# Editing a nanobody against a bacterial DUF1330 protein

A phenylalanine on a β-strand was the landmark of this site on a bacterial DUF1330 domain-containing protein. Other aromatic rings lay nearby, along with charged side chains from a helix and the strands.

Target sequence: MTDLPVHVVANFTVQDAAKYREYEKGFFPILKKHGGEFITFDDSSVTFEGAAPPEGRIVLLKFPSQQAATAWYDDPDYQALSEHRRAGTTLNFLTMVHSIAPRN

Starting nanobody: QLQLQESGPGLVKPSETLSLTCTVSGGSVDDYGYLWGWIRQPPGKGLEWIGHIWLAGKPKYNPSLENRVTISVDTSKNQFSLKLSSVTAADTAVYYCARRDPHTGDIDHRGQGTLVTVSS

Computed backbone of the complex, before any changes:
Amino acid sequence: MTDLPVHVVANFTVQDAAKYREYEKGFFPILKKHGGEFITFDDSSVTFEGAAPPEGRIVLLKFPSQQAATAWYDDPDYQALSEHRRAGTTLNFLTMVHSIAPRN
Amino acid sequence: QLQLQESGPGLVKPSETLSLTCTVSGGSVDDYGYLWGWIRQPPGKGLEWIGHIWLAGKPKYNPSLENRVTISVDTSKNQFSLKLSSVTAADTAVYYCARRDPHTGDIDHRGQGTLVTVSS
Repeated sequence: MTDLPVHVVANFTVQDAAKYREYEKGFFPILKKHGGEFITFDDSSVTFEGAAPPEGRIVLLKFPSQQAATAWYDDPDYQALSEHRRAGTTLNFLTMVHSIAPRN
Repeated sequence: QLQLQESGPGLVKPSETLSLTCTVSGGSVDDYGYLWGWIRQPPGKGLEWIGHIWLAGKPKYNPSLENRVTISVDTSKNQFSLKLSSVTAADTAVYYCARRDPHTGDIDHRGQGTLVTVSS
């Protein structure tokens, strides 16, 4: 059966721009390798309600399936690249979000 | 300091392809925080948006030109380019490369511009 697409949402603050830039430089080739799509980023999000608004940057990705997103995250090249992100940011979450199955 | 520099032939024959390159210094074309694109100004007329590319997505083009336009990026040379096929005299213009804010679309840096004349 065809897997449903998934989204990945990240929220983080950039603490060291130079370290984070090293993550950015390698990000897109690995994303594309796994069929990922960069939907948007936002540094100026507007929170309408809630006690704990996001801080810093929000990133939204889309993958063709849960398997693709998991393979992307588990890719040793991505994990090595992510050390730059971990060193340069305070990460609130990096979370996969499932789609609702269509009824037809 | 960020600088954008257009390069390419200033004279192109009708029906051929106009090809320009923008070289970026003091910044990086693989910065997904920006759009990289082209505008032009025909003699005596206003500025016309040609198109732009966002590294994370597909190029977007002016609908009136989209069948003839290709914009591409060469991250190894820190350049992006414009190809406009099947040119006519109407494509004579000063061509500018530009960096844009991806949320507003506003230009924050523009090249000096280069005149391209389409003539026999």

All structures and binding effects described here were computed, not measured. Numbering runs sequentially along each chain and follows no antibody scheme.

At the start, the binder's CDR1, CDR2 and CDR3 all touched that landmark, target Phe41. Each design was made from the best one so far, called the template, and compared with it.

## Asp30Trp

Binder Asp30, in CDR1, formed a salt bridge with target Arg21. The predicted outcome of Asp30Trp was a gain in binding, and this design became the template.

Trp30 lay against target Arg21, Glu24 and Lys25, while binder Trp54 lost contact with target Ile39. Charged side chains have nonpolar stems, and covering these with a broad indole probably outweighed the lost salt bridge.

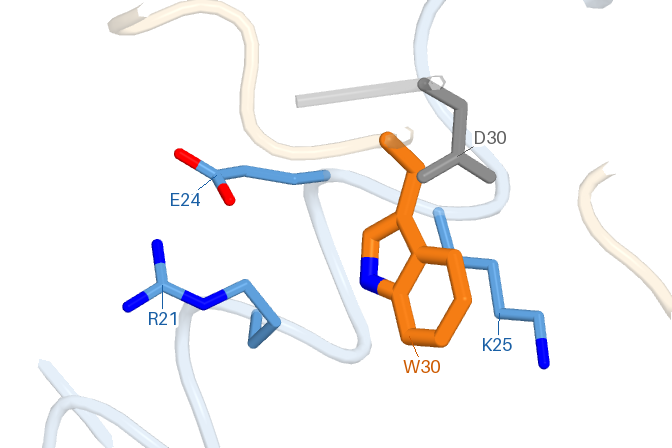
Asp30Trp is shown with the old side chain in gray, the new one in orange, and target Arg21, Glu24 and Lys25 in blue. The close-ups each come from a single predicted structure, whose polar contacts are dashed; the text counts only contacts that most of the models share.

## Trp30Asp/Tyr32Trp

This design returned Trp30 to aspartate and enlarged binder Tyr32, which hydrogen-bonded to target Tyr20 and Arg57 and nestled among Glu24, Phe28, Phe38 and Phe41. The pair led to a predicted loss of affinity, and the template was kept.

No reliable binding pose emerged. Tryptophan may have fitted the tyrosine's pocket poorly, but undoing the previous gain could also explain the loss.

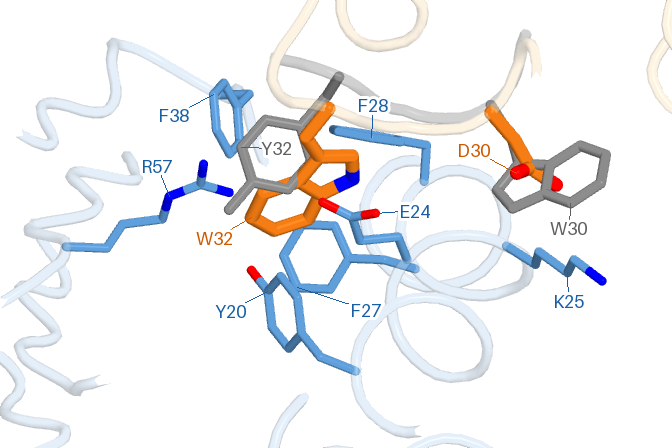
Trp30Asp/Tyr32Trp is shown with target Tyr20, Glu24, Lys25, Phe28, Phe38 and Arg57.

## Asp31Ser/Tyr32Asp

Binder Asp31, which paired with target Arg21 but lay near the like charge of Glu24, became serine, while Tyr32 in its aromatic pocket became aspartate. The modelled interface was plausibly far less stable, so neither edit was retained.

The binder could not be placed with confidence. Putting a short acid among aromatic rings was the likelier problem, although the serine's effect was not isolated.

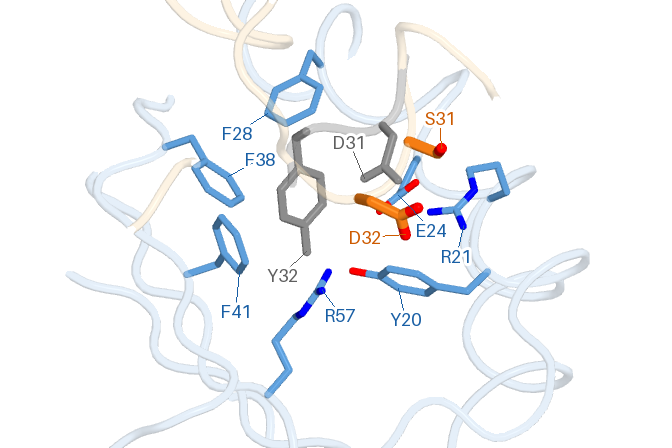
Asp31Ser/Tyr32Asp is laid onto the template's pose beside target Tyr20, Arg21, Glu24, Phe28, Phe38, Phe41 and Arg57.

## Gly33Glu

Binder Gly33, in CDR1, only grazed target Phe41. According to the structural model, Gly33Glu increased binding, and it was carried forward.

Glu33 formed salt bridges with target Arg21 and Arg57 and rested against Phe41 and Arg57. These gains apparently outweighed both its closeness to the negative target Glu24 and the loss of binder Trp54's contact with Phe41.

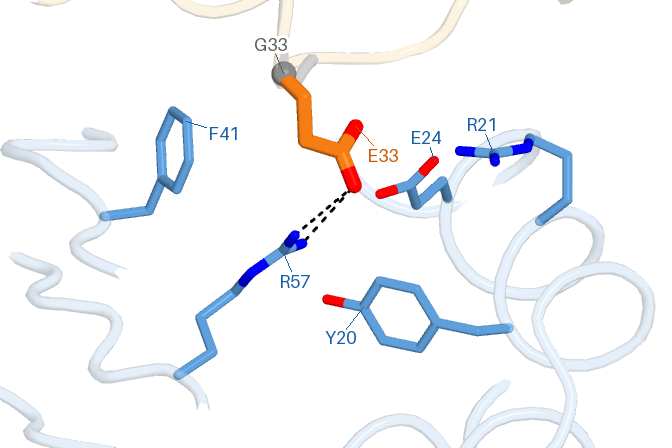
Gly33Glu is shown with target Tyr20, Arg21, Glu24, Phe41 and Arg57.

## Glu33His/Ala56Leu

Histidine replaced the arginine-pairing Glu33, and leucine replaced CDR2's Ala56, which touched target Phe28 and Phe38. With both swapped in, the nanobody ended up a far weaker binder in the prediction, and the template stood.

Its pose was uncertain. Histidine lacks the negative charge that suits arginines, and leucine may have crowded the rings, so either could have contributed.

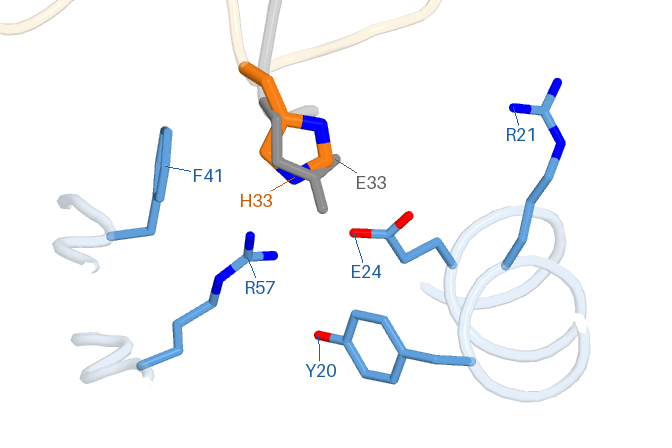
Glu33His is shown with target Tyr20, Arg21, Glu24, Phe41 and Arg57.

## Tyr32Phe/Trp54Phe

Phenylalanine replaced both binder Tyr32, the hydrogen-bond partner of target Tyr20 and Arg57, and CDR2's Trp54, which leaned on target Phe38. The outcome was a large loss of predicted binding, and both edits were dropped.

There was no dependable structure to inspect. The missing hydroxyl, the smaller ring at position 54, or both might have been responsible.

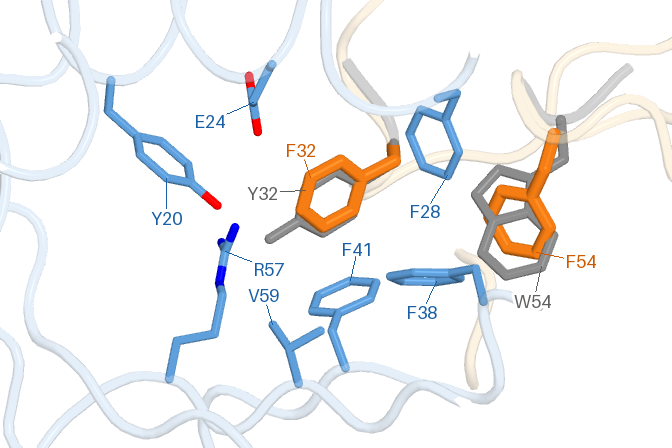
Tyr32Phe/Trp54Phe is shown with target Tyr20, Glu24, Phe28, Phe38, Phe41, Arg57 and Val59.

## Glu33Asp

This edit kept the charge of binder Glu33, which bridged target Arg21 and Arg57, but shortened it by a methylene group. Predicted affinity fell sharply, so glutamate stayed.

The model settled on no clear pose. Negative charge alone was evidently insufficient, and glutamate's length probably positioned the carboxylate better among the target's mixed charges.

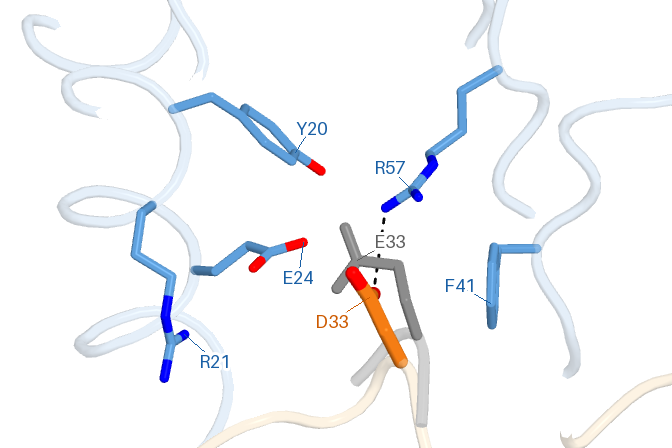
Glu33Asp is shown with target Tyr20, Arg21, Glu24, Phe41 and Arg57.

## Trp30Asp

Binder Trp30 now hydrogen-bonded to the backbone of target Arg21 and covered Glu24 and Lys25. After Trp30Asp, the computed interface was plausibly less stable, and the template was unchanged.

Asp30 paired with Arg21 and touched Lys25. Binder Ser28 gained a hydrogen bond to Arg21, but binder Asp31 lost its salt bridge there. The edit thus seemed merely to relocate an ion pair while giving up the indole's broad surface.

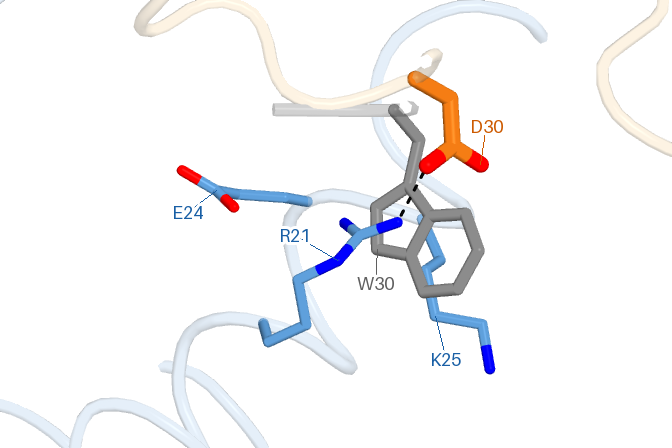
Trp30Asp is shown with target Arg21, Glu24 and Lys25.

## Asp31Thr/Leu55Val

Binder Asp31 sat by target Arg21 and Glu24, and CDR2's Leu55 touched target Phe28. According to the model, Asp31Thr/Leu55Val increased binding, and both edits entered the template.

Thr31 and the backbone of binder Tyr32 hydrogen-bonded to Glu24, while Val55 still met Phe28. Binder Trp30 lost its Arg21 backbone bond and its Glu24 contact, and Glu33 left target Phe41. Relieving repulsion with Glu24 was a likely benefit, but valine's share could not be separated.

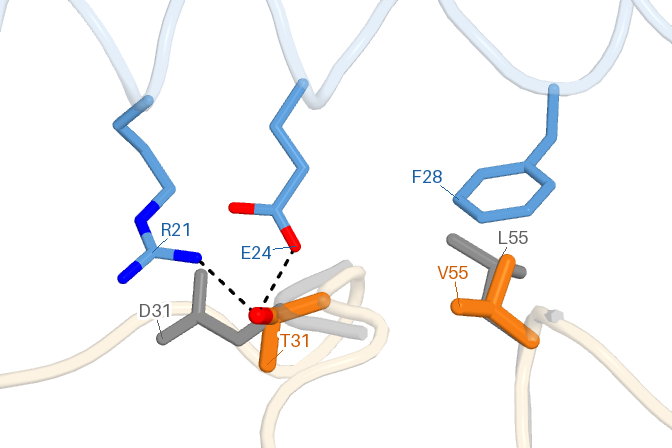
Asp31Thr/Leu55Val is shown with target Arg21, Glu24 and Phe28.

## Thr31Gln

Binder Thr31 held a hydrogen bond to target Glu24. With glutamine swapped in, the nanobody was predicted to be a stronger binder, and the edit was kept.

Gln31 gave up that bond and lay along target Arg21, against which binder Ser28 no longer packed. Trp30 and Glu33 recovered the contacts they had just lost. A longer neutral side chain may have accommodated its neighbours better without restoring the repulsion.

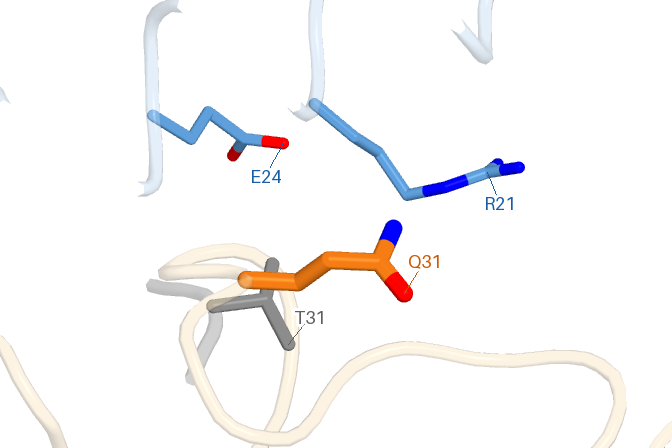
Thr31Gln is shown with target Arg21 and Glu24.

## Asp101Tyr/Pro102Val

In the binder's CDR3, Asp101 had no lasting contact with the target, while Pro102 rested on target Phe41. The computed outcome of Asp101Tyr/Pro102Val was a gain in binding, making this the template.

Both new side chains met Phe41. In CDR2, Trp54 gained contact with target Phe28, and Ala56 lost contact with Phe38. Fuller burial of Phe41 could explain the gain, though neither edit was tested alone.

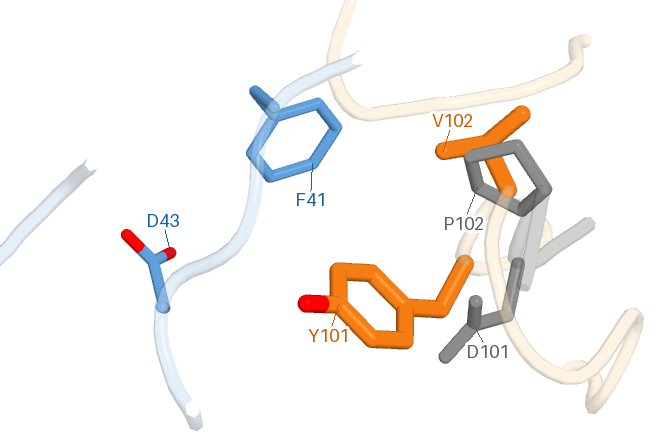
Asp101Tyr/Pro102Val is shown with target Phe41 and Asp43.

## Ser28Asn/Tyr101Leu

Binder Ser28, in CDR1, hydrogen-bonded to target Arg21, and Tyr101 lay against target Phe41. Ser28Asn/Tyr101Leu brought a predicted affinity loss and was set aside.

Asn28 kept the hydrogen bond and also packed against Arg21, but Leu101 found no stable contact, and the recent CDR2 contact changes reversed. This suggested that the ring at position 101 mattered, without excluding a cost from asparagine.

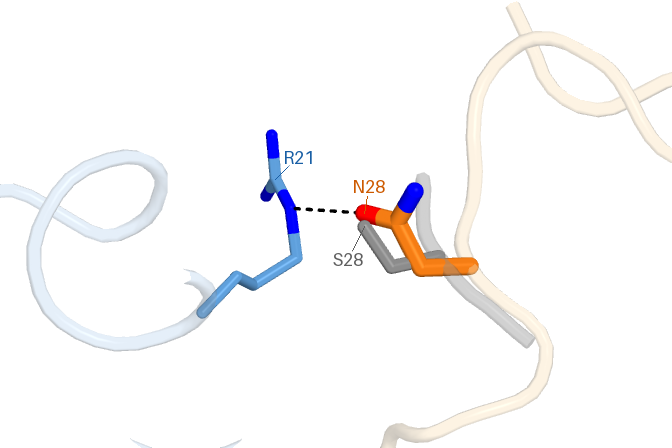
Ser28Asn is shown with target Arg21.

## Trp30Lys

Lysine replaced binder Trp30, which bonded to the backbone of target Arg21 and lay across Glu24 and Lys25. The predicted interface was plausibly much less stable, so tryptophan remained.

No trustworthy pose was obtained. Lysine lacks the flat indole surface, and its charge may have been unwelcome beside Arg21 and Lys25.

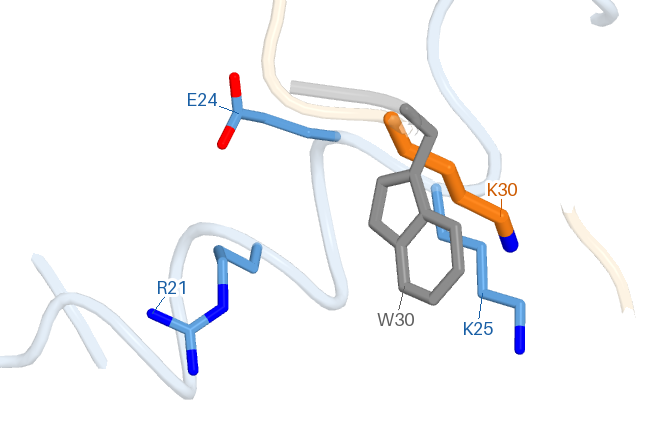
Trp30Lys is laid onto the template's pose beside target Arg21, Glu24 and Lys25.

## Tyr32Phe

This edit removed only the hydroxyl of binder Tyr32, the residue that hydrogen-bonded to target Tyr20 and Arg57. According to the structural model, it greatly decreased binding, and it was not adopted.

Phe32 still sat among target Glu24, Phe28, Phe38, Phe41 and Arg57, but without the hydrogen bonds. Binder Gln31 also lost contact with Glu24, as did Tyr101 with Phe41. The hydroxyl therefore appeared to anchor the ring and help align the surrounding interface.

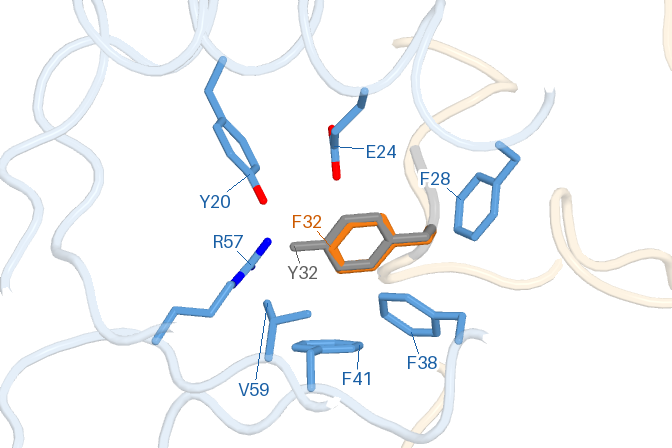
Tyr32Phe is shown with target Tyr20, Glu24, Phe28, Phe38, Phe41, Arg57 and Val59.

## Glu33Asp/Ala56Val

Binder Glu33 now paired with target Arg57 and touched Phe41, while Ala56 met target Phe28. With Glu33Asp/Ala56Val swapped in, the nanobody was expected to bind far more weakly, and the template was retained.

Asp33 kept the salt bridge but lay near target Asp43 as well as Glu24, and Val56 still touched Phe28. Binder Ser28 lost its bond to Arg21, and the Gln31 packing and Tyr32 backbone bond to Glu24 disappeared. Added repulsion and a disturbed CDR1 would fit the earlier Glu33Asp result, though valine's role remained unknown.

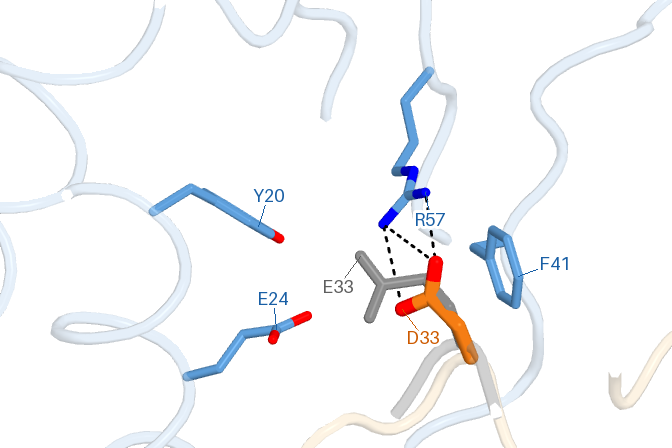
Glu33Asp is shown with target Tyr20, Glu24, Phe41 and Arg57.

## Trp30Tyr

Tyrosine replaced binder Trp30 at its contact with target Glu24, Lys25 and the Arg21 backbone. The predicted outcome was a large loss of binding, and the template kept tryptophan.

The binding pose was unresolved, so contacts could not explain the loss. Tyrosine presumably reproduced neither the indole's shape nor its hydrogen-bond geometry.

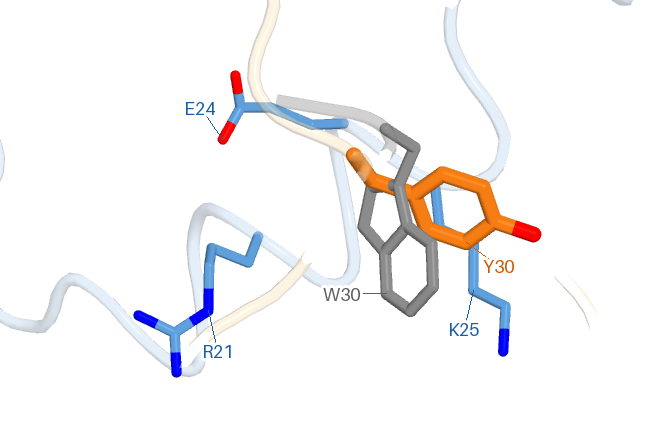
Trp30Tyr is laid onto the template's pose beside target Arg21, Glu24 and Lys25.

## The best design and what the target favored

The best design carried Asp30Trp/Asp31Gln/Gly33Glu/Leu55Val/Asp101Tyr/Pro102Val. It was predicted to bind far better than the start, with a confidently modelled interface.

Final nanobody: QLQLQESGPGLVKPSETLSLTCTVSGGSVWQYEYLWGWIRQPPGKGLEWIGHIWVAGKPKYNPSLENRVTISVDTSKNQFSLKLSSVTAADTAVYYCARRYVHTGDIDHRGQGTLVTVSS

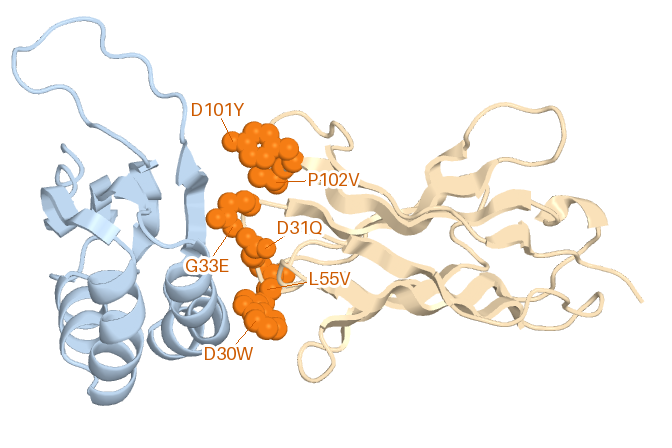
The whole final complex is shown with the target in pale blue, the binder in pale orange, and side chains that differ from the start as orange spheres.

The predictions favored a closely fitted CDR1. Position 30 called for tryptophan against the target's helix, position 32 for tyrosine bonding to target Tyr20 and Arg57, and position 33 for glutamate pairing with Arg57. Neutral glutamine did best at position 31, near target Arg21 and Glu24.

With less certainty, because the edits came in pairs, the predictions also favored aromatic and nonpolar cover for the target's phenylalanines. Binder Trp54, Val55 and Ala56 gathered around Phe28, while Tyr101 and Val102 met Phe41 beside the unedited His103, which bonded to its backbone.

The edits to avoid, by these predictions, were aspartate or lysine at position 30 and the seemingly conservative Trp30Tyr, Tyr32Phe and Glu33Asp. Ring shape, a hydroxyl and side-chain length each appeared to matter even when the residue's chemical class was preserved.